# A nanobody against a DUF5655 domain-containing protein

The target is a DUF5655 domain-containing protein from Bacteroidota: MKAPTDTKPLWVCPKCGRRFQRQRQAHSCNFFPLDKHFERKPVAELLYDKFETAVKRQVGSFKVESLKCCIHFVSSVTFAAVFALRDRIRVDFALNREIKSERLHKEAKLSAHRYLYLVEIKSDKDIDKELLQWIHEAAQPLTRKNE

The starting nanobody, numbered sequentially along its chain: QVQLQESGGGLVQAGGSLRLSCAASGNDISDYAMGWYRQAPGKEREFVATISWSGNTNYADSVKGRFTISRDNAKNTVYLQMNSLKPEDTAVYYCAAGDRGSTFMRLVLEENVAYWGQGTQVTVSS

Computed backbone of the complex, before any changes:
Amino acid sequence: MKAPTDTKPLWVCPKCGRRFQRQRQAHSCNFFPLDKHFERKPVAELLYDKFETAVKRQVGSFKVESLKCCIHFVSSVTFAAVFALRDRIRVDFALNREIKSERLHKEAKLSAHRYLYLVEIKSDKDIDKELLQWIHEAAQPLTRKNE
Amino acid sequence: QVQLQESGGGLVQAGGSLRLSCAASGNDISDYAMGWYRQAPGKEREFVATISWSGNTNYADSVKGRFTISRDNAKNTVYLQMNSLKPEDTAVYYCAAGDRGSTFMRLVLEENVAYWGQGTQVTVSS
Repeated sequence: MKAPTDTKPLWVCPKCGRRFQRQRQAHSCNFFPLDKHFERKPVAELLYDKFETAVKRQVGSFKVESLKCCIHFVSSVTFAAVFALRDRIRVDFALNREIKSERLHKEAKLSAHRYLYLVEIKSDKDIDKELLQWIHEAAQPLTRKNE
Repeated sequence: QVQLQESGGGLVQAGGSLRLSCAASGNDISDYAMGWYRQAPGKEREFVATISWSGNTNYADSVKGRFTISRDNAKNTVYLQMNSLKPEDTAVYYCAAGDRGSTFMRLVLEENVAYWGQGTQVTVSS
């Protein structure tokens, strides 16, 4: 695995905004408008707006990539994915440690030291210090000293 | 977009083998993470295997050592070689693809699947 600060800039497709390792890499530009995720989902849209705002305050700037499945929050890596449902949103994030909490909706071990978690946000109260700290941790560059 | 069509399912006796194929059309899969899921009657769909665009793989514990995912980008096709089959492997098997920008590790959560095939039935008799 390469160091997270390895420096070759990705090519960003000017039409779809997606990033690739090769200049002008051939691909299908599957544009998915962000607002399409929230059609007939006003609760999810409200929660998303509040969550995105809180994450920006917690971790600084990042790019929002709207995909068919989901909405990615991207810094040097994709550190969170958001899924809009009728009455809530779900958020995934990866940590380099195991956590235990009743709020974890799903979890998956990705490797010996890396775990993907899914939580639900059903109201403003679910956007709290604990969640934002997990998101902040997920947004940090990978280190090799302790992993 | 990406259309996925599975083939190779069928009836096999326990201990036997099958090879599933997933032919992709509508887009070149060389930039996509791909995977296999399965759903037994009355159960939730579960992760089986995933493969990165460069060939790195990950497997559910229940199939490690028995199943092998592979890809042939020139044929726009993904495979699942299933050996030492057991009755509990009986399920509809689905080919899955992430969206561009998603890593193969994210496909262990079904929510990150962008494209699904129609499924192929595998039945393992005792």

All structures and binding effects here are model predictions, and experiments might show something different.

## CDR3 and the target's strands

Following Arg100→Tyr in the binder's CDR3 loop, the target is predicted to be bound less well than by the starting sequence. Arginine lies against target Phe20 and His27, and tyrosine keeps both while adding target Arg18. These contacts do not explain the loss, and the start remains the parent sequence.

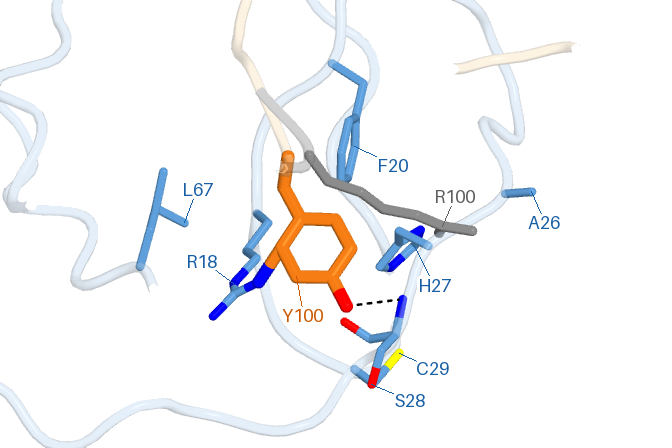
Arg100→Tyr near target Arg18, Phe20 and His27, with the old side chain gray, the new one orange and target residues blue. Here and below, any dashes link polar atoms that lie close in one sampled model; some don't hold up in repeat predictions, and the text doesn't count them.

Our model suggests that Arg100→Glu has little effect on recognition. Glutamate also rests on target Phe20 and His27 and forms a salt bridge with target Arg18, while binder Asp31, Trp53 and Asp99 gain contacts. The site seems to accept either charge, and the swap is not kept.

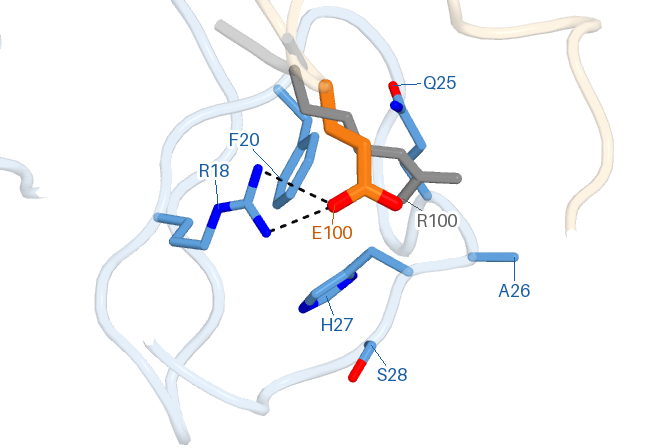
Arg100→Glu beside target Arg18, Phe20 and His27.

For Asn112→Leu, the computed verdict is strongly destabilizing for binding. Asparagine sits against target Phe83 and hydrogen-bonds to target Asp92, whereas the leucine design cannot be placed reliably on the target. Leucine is similar in size but nonpolar, so the loss may come from denying that carboxylate a partner.

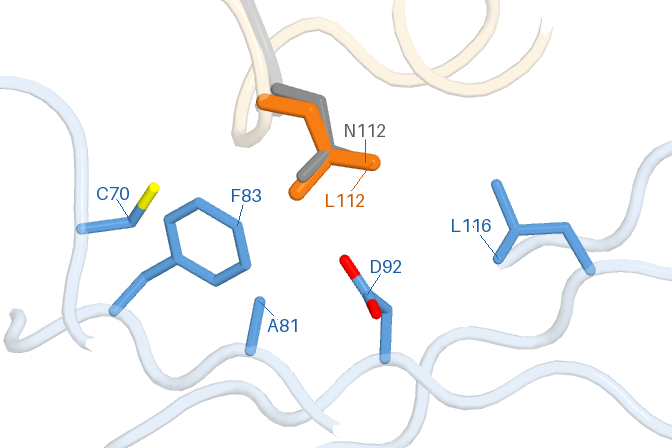
Asn112→Leu near target Phe83 and Asp92.

Here Leu109→Phe raises predicted binding. Leucine reaches target Lys106 and Leu116, and the ring extends this to Glu107, Ala108, Tyr117 and Leu118, although binder Val108 loses touch with target Ala108. A broad, flat side chain probably covers these strands more fully. This design becomes the parent sequence.

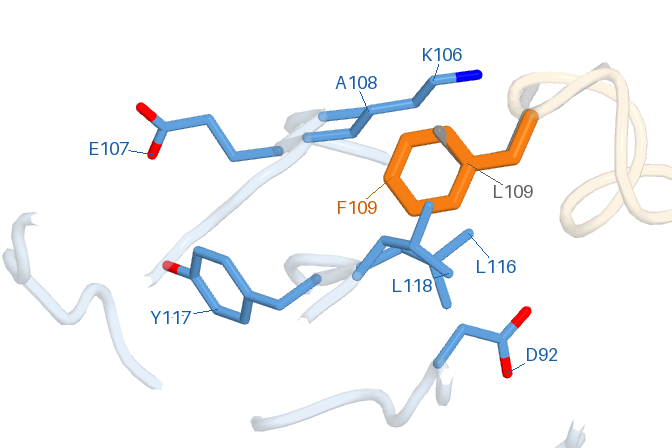
Leu109→Phe among target Lys106, Ala108, Leu116 and Leu118.

Following Arg106→Gln, the target is expected to be bound far less well than by the parent sequence. Arginine forms a salt bridge with target Asp92. The shorter, neutral glutamine only grazes target Asp92 and Leu116, and the binder shifts, suggesting that the charge pair helps hold it in position.

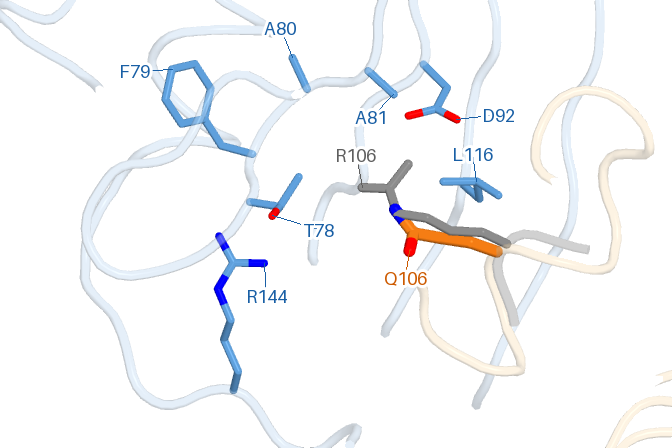
Arg106→Gln near target Asp92 and Leu116.

Our model suggests that Phe109→Ile greatly hinders recognition. Of the ring's target partners, isoleucine keeps only Leu116 and Leu118. Binder Val108 returns to target Ala108, but this apparently cannot make up for the surface that a compact, branched side chain leaves uncovered.

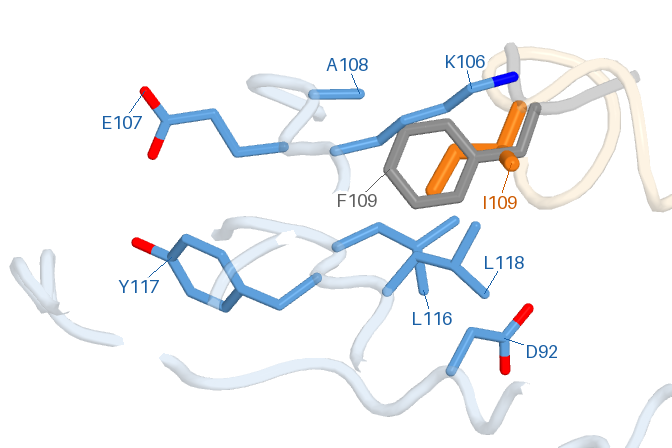
Phe109→Ile against target Lys106, Leu116 and Leu118.

## CDR3 near target Lys68 and Phe83

The predicted verdict on Ala114→Gly is roughly neutral for binding. Both residues hydrogen-bond to target Lys68 through their own backbone, which is probably why the methyl group is dispensable. The parent sequence keeps alanine.

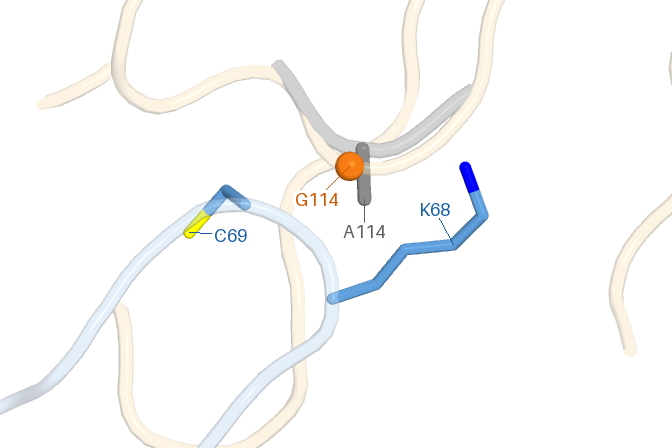
Ala114→Gly beside target Lys68 and Cys69.

Here Ser102→Asn keeps modelled binding about steady. Serine only brushes target Leu67 and His72, while the longer asparagine hydrogen-bonds to His72. The bond may do little more than replace bonds to water, and this design is set aside.

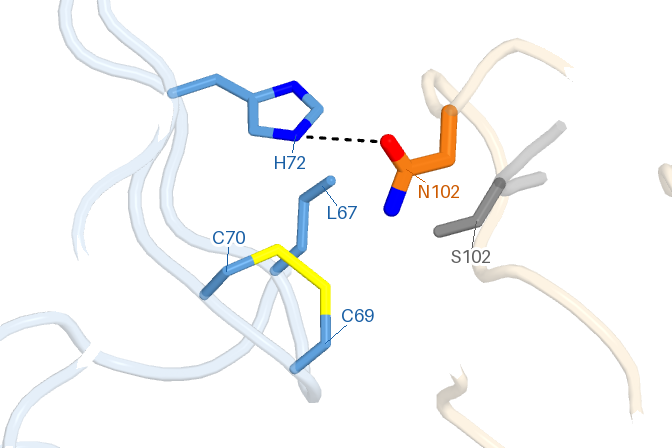
Ser102→Asn near target Leu67 and His72.

Following Glu111→Met, the target is predicted to be bound less well. Glutamate lies against target Phe83 and Leu118 and forms salt bridges with target Arg90 and Lys106. Methionine touches Phe83 and Arg90 but offers no charge, a loss that seems to outweigh a new hydrogen bond from binder Arg106 to the backbone of target Thr78.

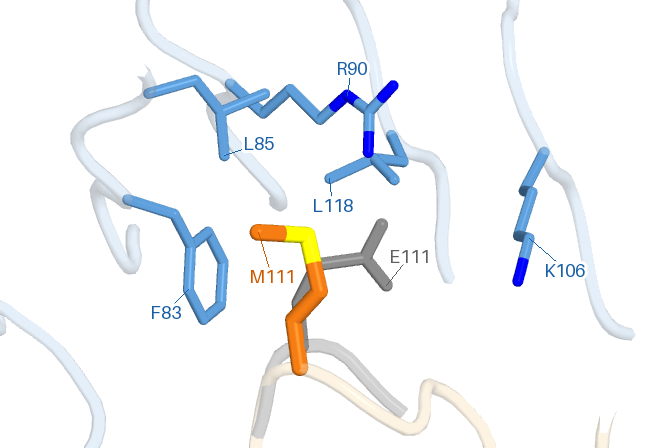
Glu111→Met among target Phe83, Arg90 and Lys106.

Our model suggests that Asp99→Tyr severely hinders recognition. Aspartate rests on target Leu67 and hydrogen-bonds to the backbone of target Lys68. With tyrosine, no dependable binding arrangement emerges. The ring may be too bulky for a site that suits a short, polar side chain.

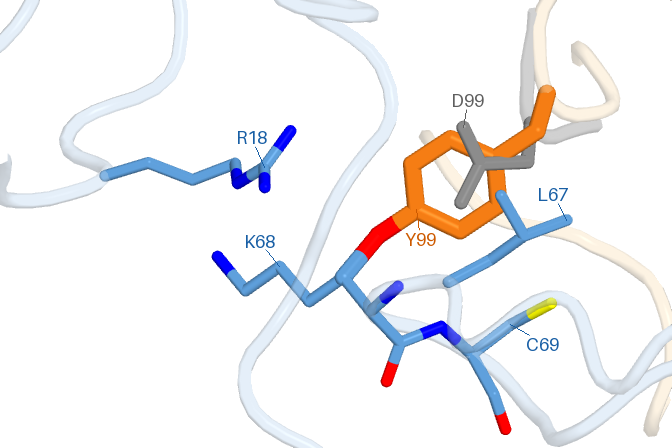
Asp99→Tyr near target Arg18, Leu67 and Lys68.

## CDR1 alongside CDR3

For Asp31→Ser + Arg106→Ser + Val108→Tyr, the computed verdict is strongly destabilizing for binding. In CDR1, position 31 trades a faint contact with target Gln25 for packing against Ala26 and His27. Binder Tyr108 keeps valine's contact with target Leu110 and adds target Ala108. Binder Ser106, however, loses the salt bridge to target Asp92 and finds no lasting partner, and the binder moves. The lost bridge is a plausible cause, given the glutamine result, but the three effects cannot be separated.

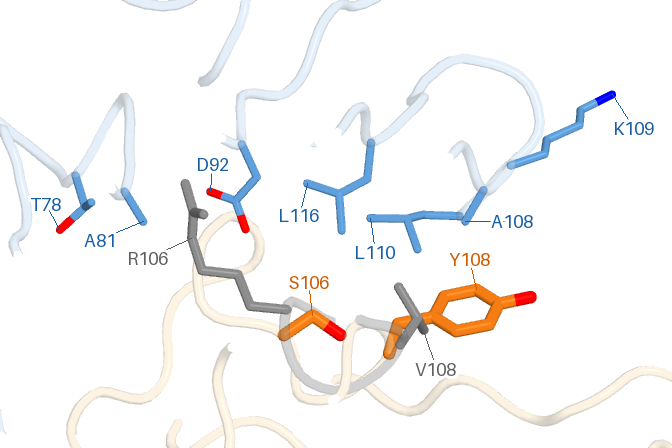
Arg106→Ser + Val108→Tyr near target Asp92, Ala108 and Leu110.

Here Asp31→Phe + Arg100→Asp + Ser102→Asn raises predicted binding. Binder Phe31 lies against target Ala26 and His27, where aspartate hardly reached Gln25. Binder Arg100 has no persistent contact in the parent sequence, while Asp100 touches target His27 and forms a salt bridge with target Arg18. Position 102 moves its faint contacts from target Leu67 and His72 to Phe20 and Gln25. Elsewhere, binder Arg106 gains a hydrogen bond to the backbone of target Thr78, and binder Ala114 loses its bond to target Lys68. Added packing and charge pairing may both help, though no single swap can take the credit. All three join Phe109 in the new parent sequence.

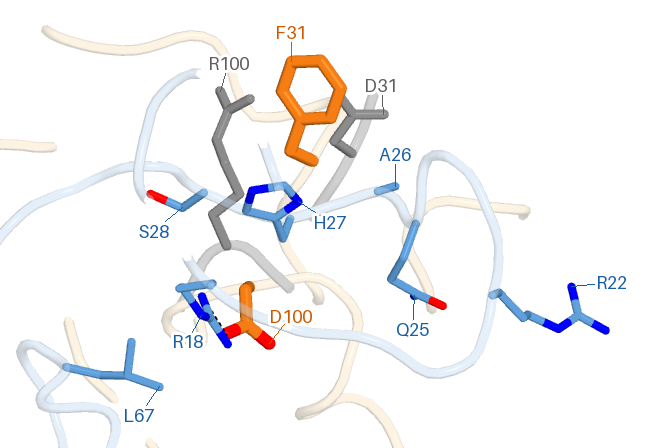
Asp31→Phe + Arg100→Asp near target Arg18, Ala26 and His27.

Following Phe109→Asn, the target is expected to be bound far less well. Asparagine hydrogen-bonds to target Asp92 but gives up all of the ring's packing, and binder Glu111 loses its salt bridge to target Lys106. Binder Arg106 and Val108 gain some packing, yet neither that nor the polar bond appears to replace broad nonpolar cover.

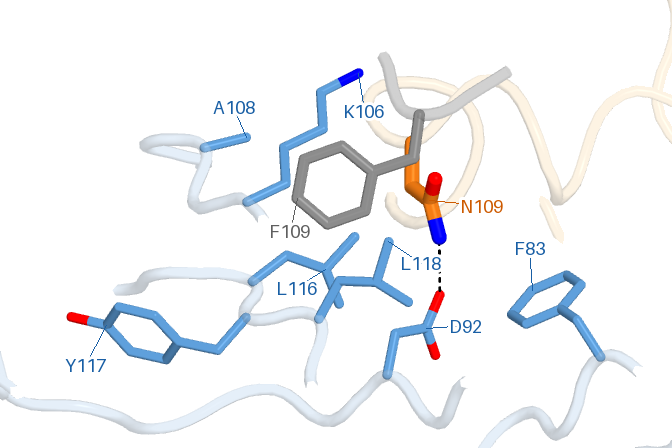
Phe109→Asn near target Asp92, Lys106 and Leu116.

Our model suggests that Asn102→Met + Phe109→Ile + Asn112→Phe greatly hinders recognition. Binder Met102 settles on target Cys69 and Phe83, leaving asparagine's faint contacts behind, and binder Ile109 holds only target Lys106 and Leu116. Binder Phe112 touches target Phe83 and Leu118 but lacks the hydrogen bond to Asp92. The binder shifts, rearranging the contacts of its Asp99 and Asp100. The single swaps at 109 and 112 suggest that either position could account for the loss.

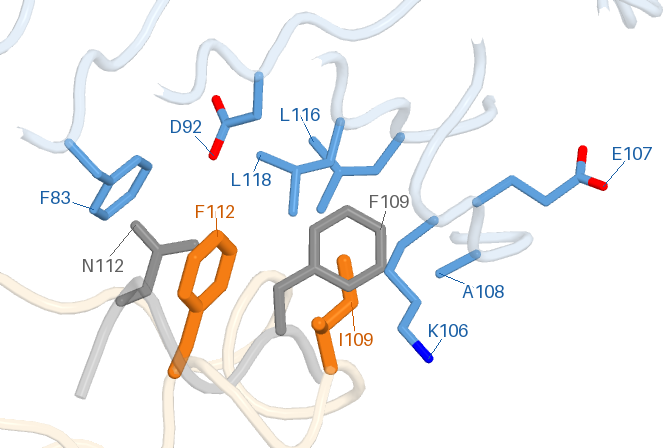
Phe109→Ile + Asn112→Phe among target Phe83, Asp92, Leu116 and Leu118.

The predicted verdict on Asn27→Asp, in CDR1, is stabilizing for binding. Asparagine only skims target Asn30, and aspartate does little more at Ser28 and Asn30, so local contacts do not explain the gain. The effect may be indirect: binder Phe31 reaches target Ser28, binder Asn102 reaches target Thr78, and binder Asp99 exchanges its contacts with target Lys68 and Cys69 for a salt bridge with Arg18. This design becomes the parent sequence.

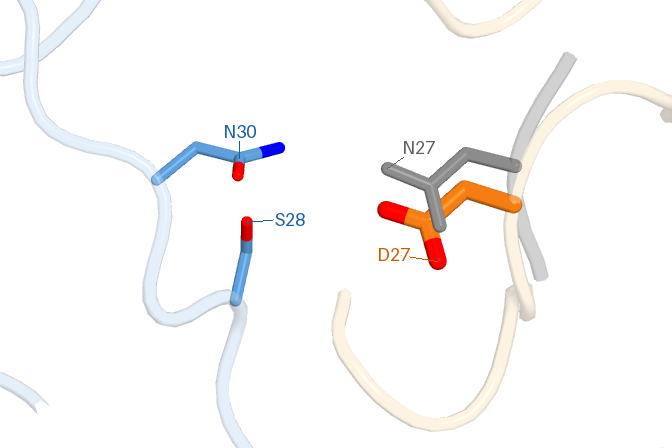
Asn27→Asp beside target Ser28 and Asn30.

## CDR2 and the strand-facing side of CDR3

Here Trp53→Val + Thr103→Glu + Phe109→Arg sharply lowers modelled binding. In CDR2, tryptophan spans target Arg22, Gln25 and Ala26, of which valine keeps only Ala26. Binder Glu103 replaces a hydrogen bond to the backbone of target Thr78 with packing against target Ala94 and a salt bridge to target Arg114. Binder Arg109 retains target Lys106, Leu116 and Leu118 and bonds to the Leu116 backbone, but covers less than the ring. Removing two aromatic surfaces may outweigh the polar gains, though no swap is tested alone.

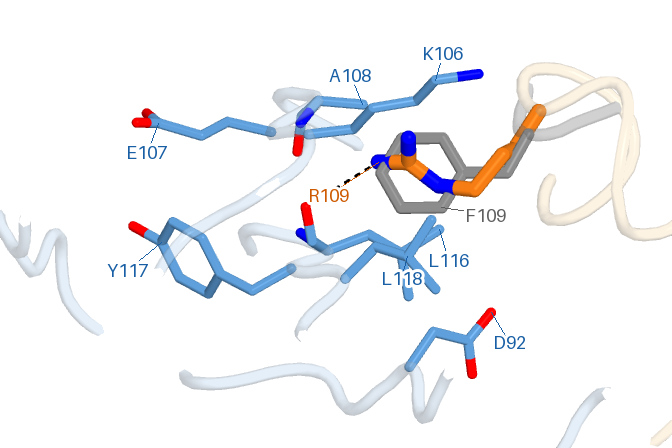
Phe109→Arg against target Lys106, Leu116 and Leu118.

Following Phe109→Ile in this newer parent sequence, the target is again predicted to be bound far less well. The ring's wide footprint, which now includes target Asp92, shrinks to Leu116 and Leu118. Among other adjustments, binder Asp100 takes over from Asp99 in pairing with target Arg18. The preference for phenylalanine thus persists despite the swaps adopted elsewhere.

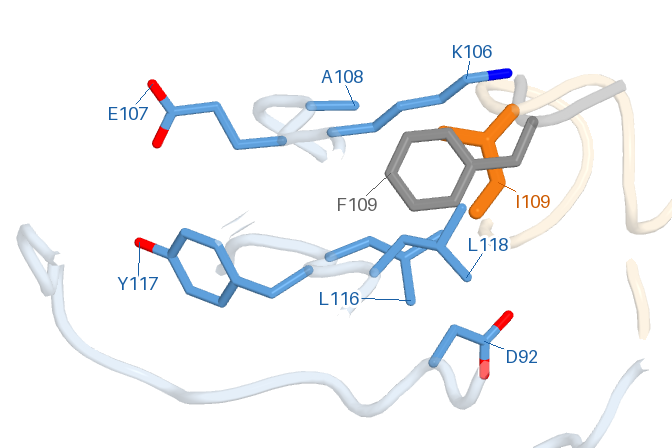
Phe109→Ile near target Asp92, Leu116 and Leu118.

Our model suggests that Glu111→Tyr strongly hinders recognition. Tyrosine stays against target Phe83 and Leu118, but a hydrogen bond to target Arg90 replaces the salt bridges to Arg90 and Lys106. Binder Phe31 and Asn102 also lose touch with target Ser28 and Thr78, respectively. As with methionine, the missing charge is the likely cause, perhaps compounded by bulk.

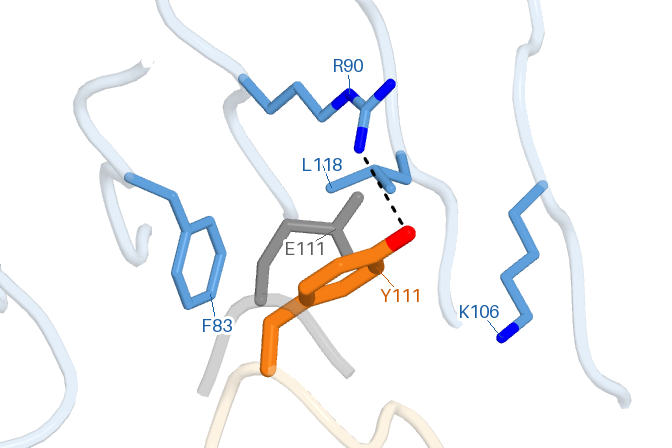
Glu111→Tyr among target Phe83, Arg90, Lys106 and Leu118.

## The interface as a whole

The best design of the series carries Asn27→Asp + Asp31→Phe + Arg100→Asp + Ser102→Asn + Leu109→Phe. It is predicted to bind far better than the start, with a confidently modelled interface.

Its sequence is: QVQLQESGGGLVQAGGSLRLSCAASGDDISFYAMGWYRQAPGKEREFVATISWSGNTNYADSVKGRFTISRDNAKNTVYLQMNSLKPEDTAVYYCAAGDDGNTFMRLVFEENVAYWGQGTQVTVSS

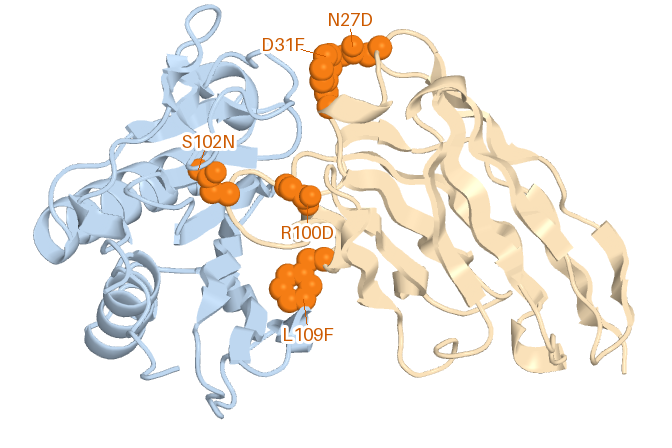
The whole final complex, with the target pale blue, the binder pale orange and the side chains that differ from the start as orange spheres.

The predictions favor a CDR3 that combines broad packing on the target's strands with matched polar groups. At binder position 109 they prefer phenylalanine, spread over target residues 106 to 108 and 116 to 118. Around it, they favor binder Arg106 and Asn112 as partners for target Asp92, and an acidic binder Glu111 for target Arg90 and Lys106. A short, acidic binder Asp99 suits the site by target Arg18 and Leu67.

Toward the edges, the predictions favor aspartate at binder position 27 and, as a group, binder Phe31, Asp100 and Asn102. Binder positions 100, 102 and 114 each tolerate some change, although tyrosine at 100 is disfavored. The swaps to avoid are those that put a smaller or polar side chain at 109, remove the charge at 106 or 111, make 112 nonpolar, or place a bulky ring at 99. In these designs, new contacts elsewhere are not predicted to repay such losses.